# Editing a minibinder against aminopyrimidine aminohydrolase

The target, aminopyrimidine aminohydrolase from Clostridia: MKFSEVLFSEVKKIWDGYLEHPFVKGIGEGTLDKEKFKNYLIQDYLYLKDYAKVFAMGLVKAETMKEMKFYHESIKGVLDDETAVHVNYLKDFGLSTEEVEAYKSELTTESYTNYMLGIALKGDSKDIAMTIMPCTWSYYYIGKHLYETYKENLKDNFYAPWIEGYASNEFRECAQEWIDYIDDICKDISEVKKEKLKDIFIKSSLYEMEFWNMANK

The starting binder, 94 residues long: SAAQRRANERFLASLERFVDLAQDGRIGTLEAVFAARYVYRFARRNIDDADGPTAELYRRLRRLLRAARHGLSPDDLRELVRVYRELKRRLEAQ

Computed backbone of the complex, before any changes:
């Protein structure tokens, strides 16, 4: 069994909890309070800045040019593409980039990003991949689910662009590239290392749940 | 090869989607951004193995995709459509 399949089996109950989360269901139904979505976008923007730094630590810890280029492309994706989209959404709420940058990370956001940065500081590229991937992979998991469940009503849903983005084939391929990377780098590791990596993946998934809880306040 | 043809088909599908989104004024959406990233990477990876005319179309595409981050003028959008149509024609003829 591929290690990525083991990882998914360990967190499936947690990720199914994301699908049932009121915030996530509110996106799918189109009923989520826009003020909650605005506050989520602010915190997610701040999160993404630190998330890019975690990818940068992956670049530092990478052992091959192929790995280094893989992390480099991911850094560009976060900094140039995903954060720009968050800024565009926030303009619809009347917020400039300068205003968003002035917001403070909530305790939940700060705790999550500090956990990832701590793993990145202390660990190797495998540890880093484990703390990165619950966010990226679960967003496709959520996006695919919401698209399939609510697709007949997307044209009337304010949140359709969010759903369509994370359900897209291009995002699926991005997540799959990372899944394939994990399976490649983890194929010949000790059982002790496997247990450590599973623990990181589970904990990052639990921080993701707390992020949804924070977003729904 | 069969693998390259499938890769070309995926590229053209993603580029077509990006063009459609750009024409609809939705260039700043997540879907548009992910599509743009995908087609930019494809063009970069394939430019050195392309014939002269196709390589030039990849260069023009990459310039337009970089410009799209700041918005596409009506002239740029028309150029993007022309580049898409010509790439489609050339890659499907292979």
């Amino acid at each position: 069994m591929k290690f990525s399949e083991v990882l998914f089996s360990e967190v499936k109950k947690i990720w199914d909890g994301y699908l049932e989360h009121p915030f996530v269901k509110g996106i799918g139904e189109g009923t989520l309070d826009k003020e909650k979505f605005k506050n989520y976008l602010i915190q997610d923007y701040l999160y993404l800045k630190d998330y890019a730094k975690v990818f940068a630590m992956g670049l530092v810890k990478a052992e091959t040019m192929k790995e280094m280029k893989f992390y480099h492309e991911s850094i560009k994706g976060v900094l140039d593409d995903e954060t720009a989209v968050h800024v565009n959404y926030l303009k619809d709420f009347g917020l400039s980039t300068e205003e968003v940058e002035a917001y403070k990370s909530e305790l939940t956001t700060e705790s999550y990003t500090n956990y990832m940065l701590g793993i990145a500081l202390k660990g190797d590229s495998k540890d880093i991949a484990m703390t990165i991937m619950p966010c990226t992979w679960s967003y496709y998991y959520i996006g695919k689910h919401l698209y399939e469940t609510y697709k007949e009503n997307l044209k009337d849903n304010f949140y359709a662009p969010w759903i369509e983005g994370y359900a897209s084939n291009e995002f699926r391929e991005c997540a799959q590239e990372w899944i394939d990377y994990i399976d490649d780098i983890c194929k010949d590791i000790s059982e002790v290392k496997k247990e450590k990596l599973k623990d990181i993946f589970i904990k990052s998934s639990l921080y993701e749940m707390e992020f949804w809880n924070m977003a729904n306040k | 090869s069969a693998a390259q043809r499938r890769a070309n088909e995926r590229f053209l599908a993603s580029l077509e989607r990006f063009v459609d989104l750009a024409q609809d004024g939705r260039i700043g959406t997540l879907e548009a951004v992910f599509a743009a990233r995908y087609v930019y990477r494809f063009a970069r990876r394939n430019i050195d193995d392309a014939d002269g005319p196709t390589a030039e179309l990849y260069r023009r595409l990459r310039r337009l995709l970089r410009a799209a981050r700041h918005g596409l003028s009506p002239d740029d959008l028309r150029e993007l459509v022309r580049v898409y149509r010509e790439l489609k024609r050339r890659l499907e003829a292979q």

The site is mostly helical. Target V85, W162, Y166 and F171 offer nonpolar surface, while G77 and G165 let side chains approach the backbone. Much of the rest is acidic, including E73, D80, D81, E170, E173 and E177, with K76 a positive exception.

All structures and binding effects here are predicted by computation, and none is measured. Each design is made from the best so far, called the parent, and compared with it. Edited residues always belong to the binder.

## The central helix and its neighbors

Q: Binder S14 hydrogen-bonds to target E170, and F34 rests against target G165, Y166 and F171. What do S14Y and F34I do?

A: Predicted binding is far weaker, and the binder has no reliable placement. Tyrosine may crowd E170, or branched isoleucine may fail to replace the flat ring.

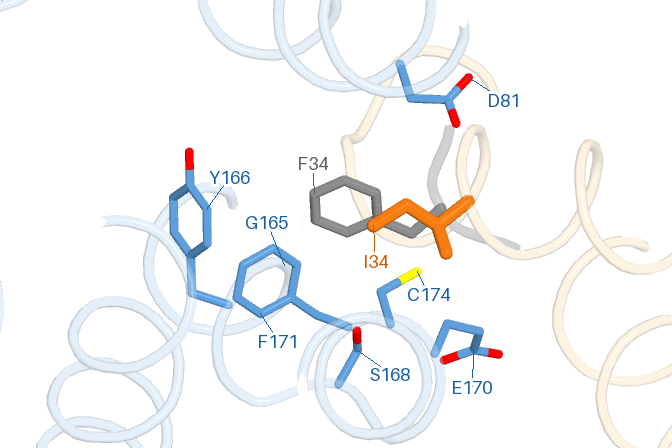
F34I near target G165, Y166 and F171, with the old side chain gray, the new one orange and target residues blue. Throughout, dashed lines are the polar contacts of just the one model drawn; the description keeps to bonds found in a majority of the models.

Q: Loop residue G28 grazes target V85 and N88, while L30, on the central helix, nestles against target V85, W162 and Y166. What follows from G28S and L30P?

A: The modelled interaction gets weaker. S28 only brushes N88, and P30 meets target V85 and P161 but loses both aromatic partners. Reduced hydrophobic packing is a likely cause.

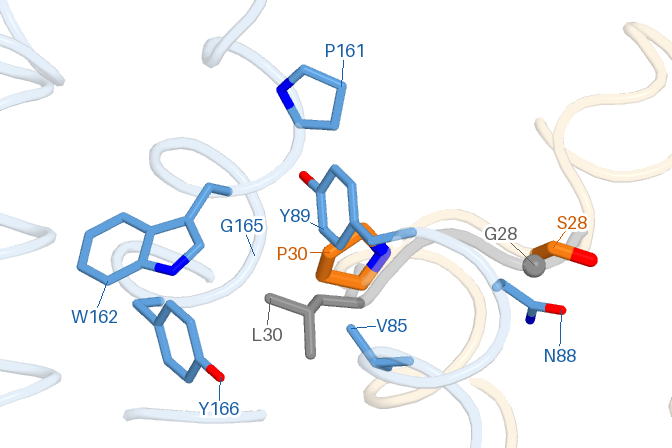
L30P and G28S near target V85, N88, P161, W162 and Y166.

Q: Binder R37 lies over target G77 and hydrogen-bonds to the backbone of E73. How does R37V fare alongside S14N, which replaces the serine touching target E170?

A: Predicted binding is much weaker. No dependable arrangement emerges, so contacts cannot explain why, though valine lacks both arginine's reach and its hydrogen-bonding groups.

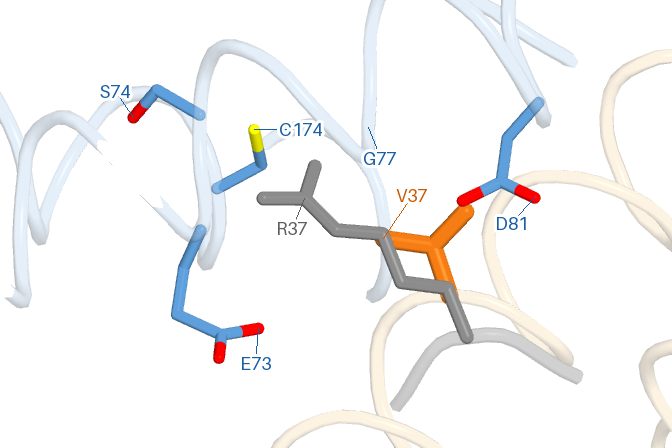
R37V near target E73, G77 and D81.

Q: Binder A35 touches target E170. What if A35K is paired with R37D, replacing the arginine over target G77?

A: The modelled interaction gets far weaker. K35 forms a salt bridge with E170, but D37 loses the backbone hydrogen bond and sits near target D81, probably repelling it. Binder R69 also loses its bridge to D81.

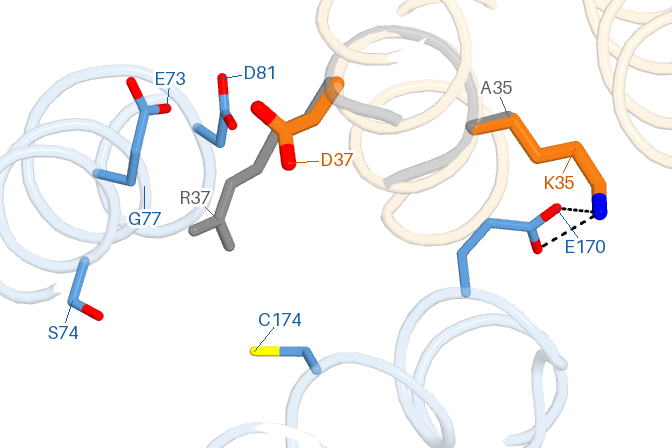
R37D and A35K near target G77, D81 and E170.

Q: Binder Y38 leans on target E170 and E173. What happens with Y38R plus R37K, at the position contacting target E73 and G77?

A: Predicted binding is about the same, so the parent stays. K37 keeps the G77 contact without the hydrogen bond, while R38 gains salt bridges to target E173 and E177. Gains and losses may cancel.

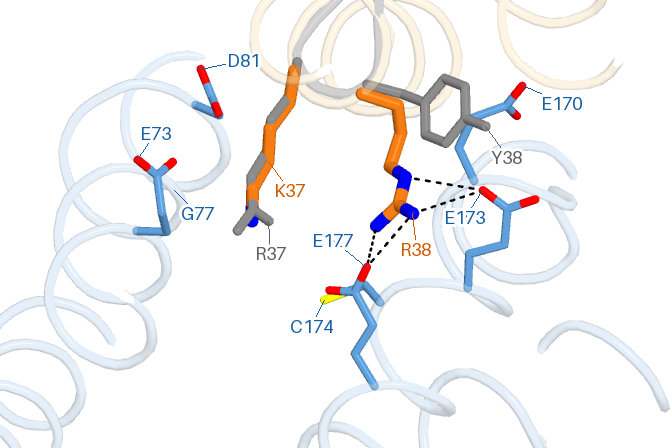
Y38R and R37K near target G77, E173 and E177.

Q: With G28 skimming target V85 and N88, and A35 against target E170, what do G28V and A35R bring?

A: Much weaker predicted binding. Yet V28 contacts target A84, V85 and N88, its backbone hydrogen-bonding to N88, and R35 bridges to E170. Binder R41 does lose its bridge to target E73, but the contacts hardly explain the drop. Perhaps the loop needs flexibility, or position 35 has little room.

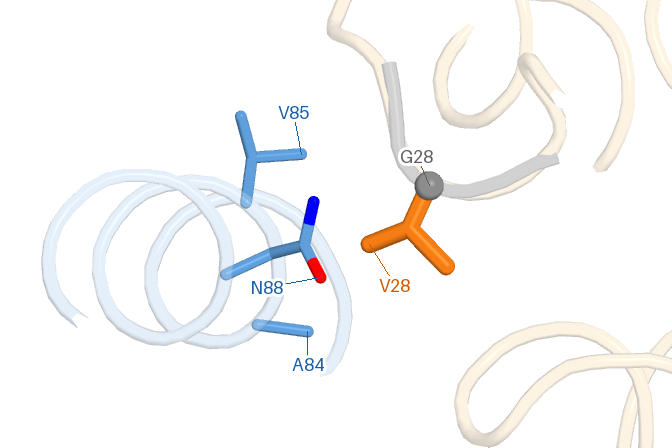
G28V near target A84, V85 and N88.

Q: Loop residue T29 just reaches target V85, and F34 covers target G165, Y166 and F171. How do T29I and F34Y compare?

A: The modelled interaction gets much weaker. I29 makes no lasting contact. Y34 keeps the ring's partners and adds a hydrogen bond to target E82, which may not repay the cost of taking its hydroxyl out of water.

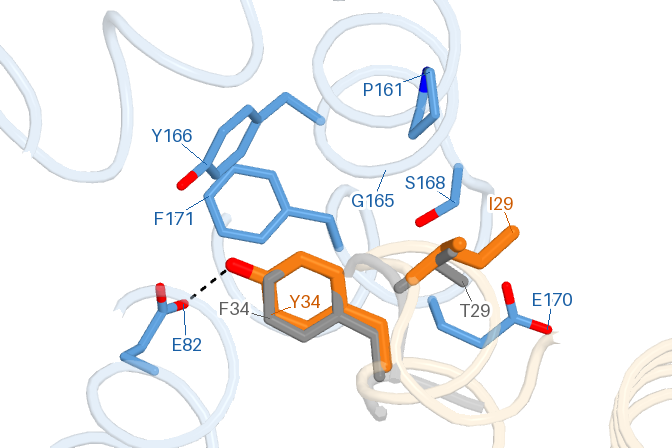
F34Y and T29I near target E82, G165, Y166 and F171.

Q: What if F34R and Y38R replace both the ring beside target Y166 and F171 and the ring beside target E170 and E173?

A: Predicted binding is far weaker, with no trustworthy placement. Since Y38R is tolerated alongside R37K, suspicion falls on F34R, which would put a charge against nonpolar surface.

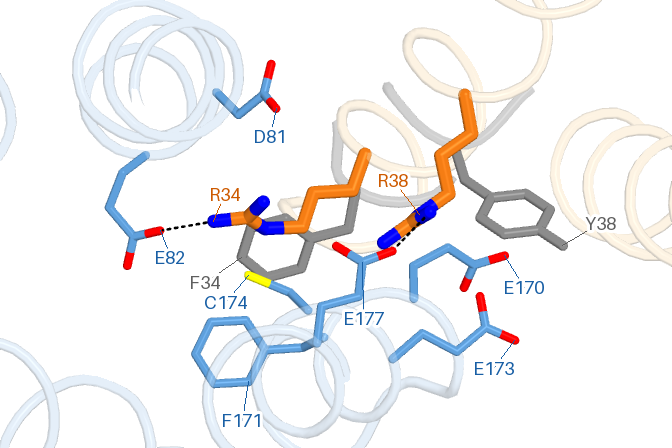
F34R and Y38R near target E170, F171 and E173.

## The charged flanks and outer surface

Q: Binder R17, on the first helix, has no regular target partner, while Y38 meets target E170 and E173. What comes of R17K and Y38A?

A: Predicted binding is stronger, and this design becomes the parent. K17 forms a salt bridge with E170, A38 still touches E170, and binder R37 now rests on target D81. Removing the bulky ring may let the helices settle better, though neither edit is tested alone.

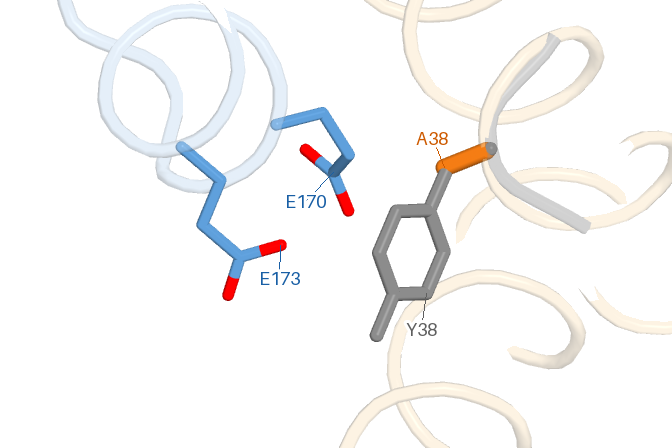
Y38A near target E170 and E173.

Q: Binder R45 bridges to target E73, and R69, on the third helix, bridges to target D80 near K76. What do R45K and R69K change?

A: The modelled interaction holds roughly steady, and the parent stays. Both bridges disappear, as does binder R37's packing against target D81, while K69 remains near K76. These bridges may contribute little, as is common where water competes for charges.

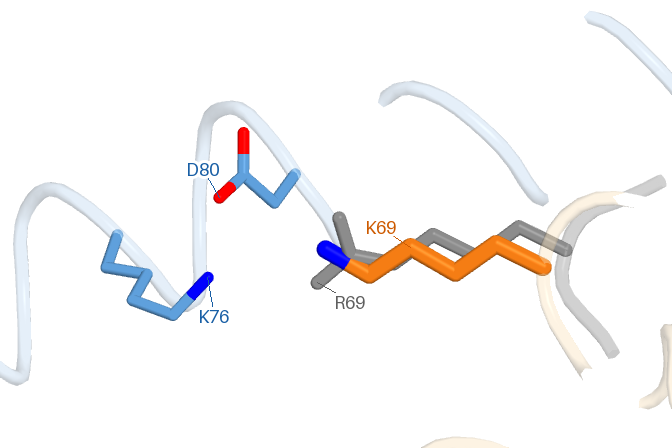
R69K near target K76 and D80.

Q: Binder A2 and R82, on the first and fourth helices, make no consistent target contact. What about A2E and R82E?

A: Predicted binding is essentially unchanged, and neither edit is kept. Neither glutamate engages the target, which probably explains the indifference.

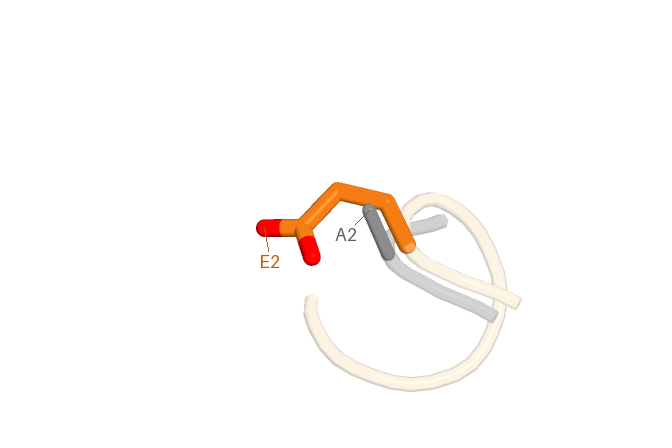
A2E, with no target residue close enough to draw.

Q: In this parent, R37 touches target G77 and bridges to D81, while R66, on the third helix, has no steady partner. What results from R37Q and R66D?

A: The modelled interaction gets stronger, and both edits pass into the new parent. Q37 hydrogen-bonds to D81, D66 bridges to target K76, and binder Y40 also settles against K76. Binder R41 trades its bridges with target E73 and E177 for a hydrogen bond to E73's backbone. Matching K76's charge plausibly helps, but the glutamine may matter too.

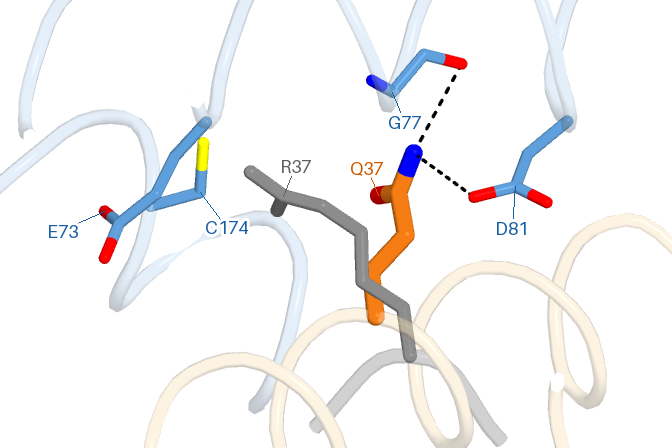
R37Q near target E73, G77 and D81.

Q: Binder R10, on the first helix, bridges to target E173, and R41 holds the backbone of target E73. How do R10L and R41H fare?

A: Predicted binding is far weaker, and no convincing complex forms. Leucine cannot make a salt bridge, and histidine may be too short to reach the backbone. Either loss could be responsible.

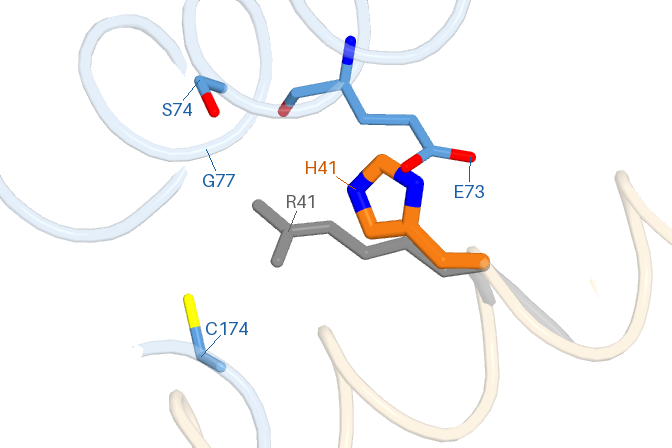
R41H, laid onto the parent's pose, near target E73, S74 and G77.

## The margins of the interface

Q: Neither L21 on the binder's first helix nor H70 on its third stays in touch with the target. What do L21Y and H70Q do?

A: The modelled interaction is much the same, so the parent remains. Neither new residue finds a partner, a likely reason. Elsewhere, binder E31 approaches target S168 and E170, and binder R26 loses its bridge to target E164.

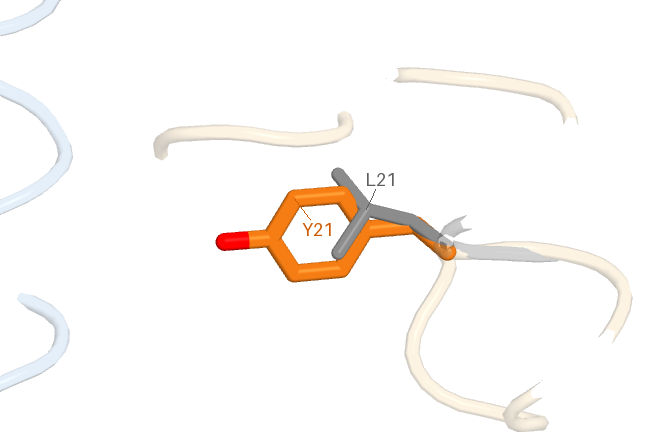
L21Y, with no target residue close enough to draw.

Q: Loop residue T29 and central-helix V39 both lack stable target contacts in this parent. What follows from T29L and V39A?

A: Predicted binding is about level, and the edits are not kept. A39 stays clear, L29 reaches target P161, and binder L30 exchanges target W162 for G165. Bridges to target E164 and E173 are lost, perhaps offsetting the new packing.

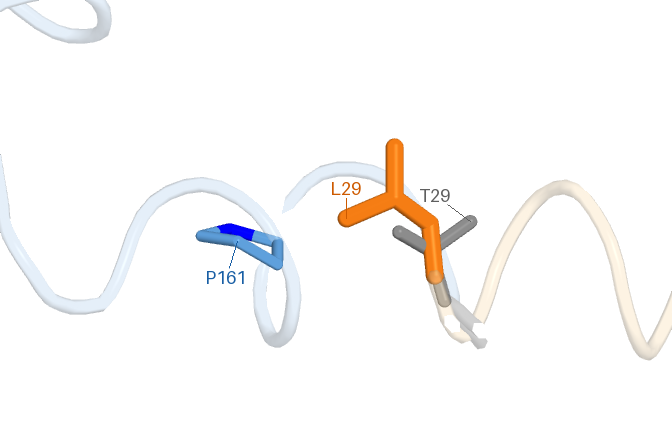
T29L near target P161.

## The whole interface

The best design carries R17K, R37Q, Y38A and R66D, and its predicted binding is far stronger than the starting binder's, with a confidently modelled interface.

Its sequence: SAAQRRANERFLASLEKFVDLAQDGRIGTLEAVFAAQAVYRFARRNIDDADGPTAELYRRLRRLLDAARHGLSPDDLRELVRVYRELKRRLEAQ

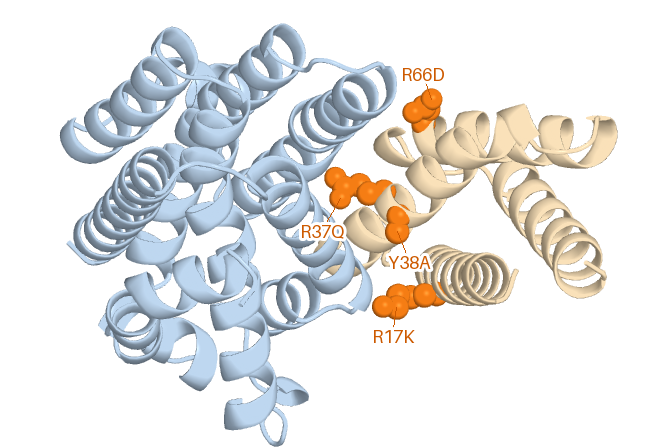
The final complex, with the target pale blue, the binder pale orange and side chains that differ from the start as orange spheres.

The predictions favor a nonpolar center: binder L30 against target V85, W162 and Y166, and binder F34 against target G165, Y166 and F171. Around target E170, they favor small binder residues, S14, A35 and A38, with K17 supplying positive charge. Along the other flank, they favor a polar Q37 facing target D81, a long R41 reaching target E73's backbone, and an acidic D66 opposite target K76.

Because edits come in pairs, individual warnings are tentative. The predictions discourage enlarging binder S14, replacing F34, and placing valine at 28, proline at 30, long basic residues at 35, or aspartate or valine at 37. They also disfavor removing R10 and R41 together. Even on this acidic surface, an added salt bridge does not ensure stronger predicted binding, and the fit of the side chain appears to matter as well as its charge.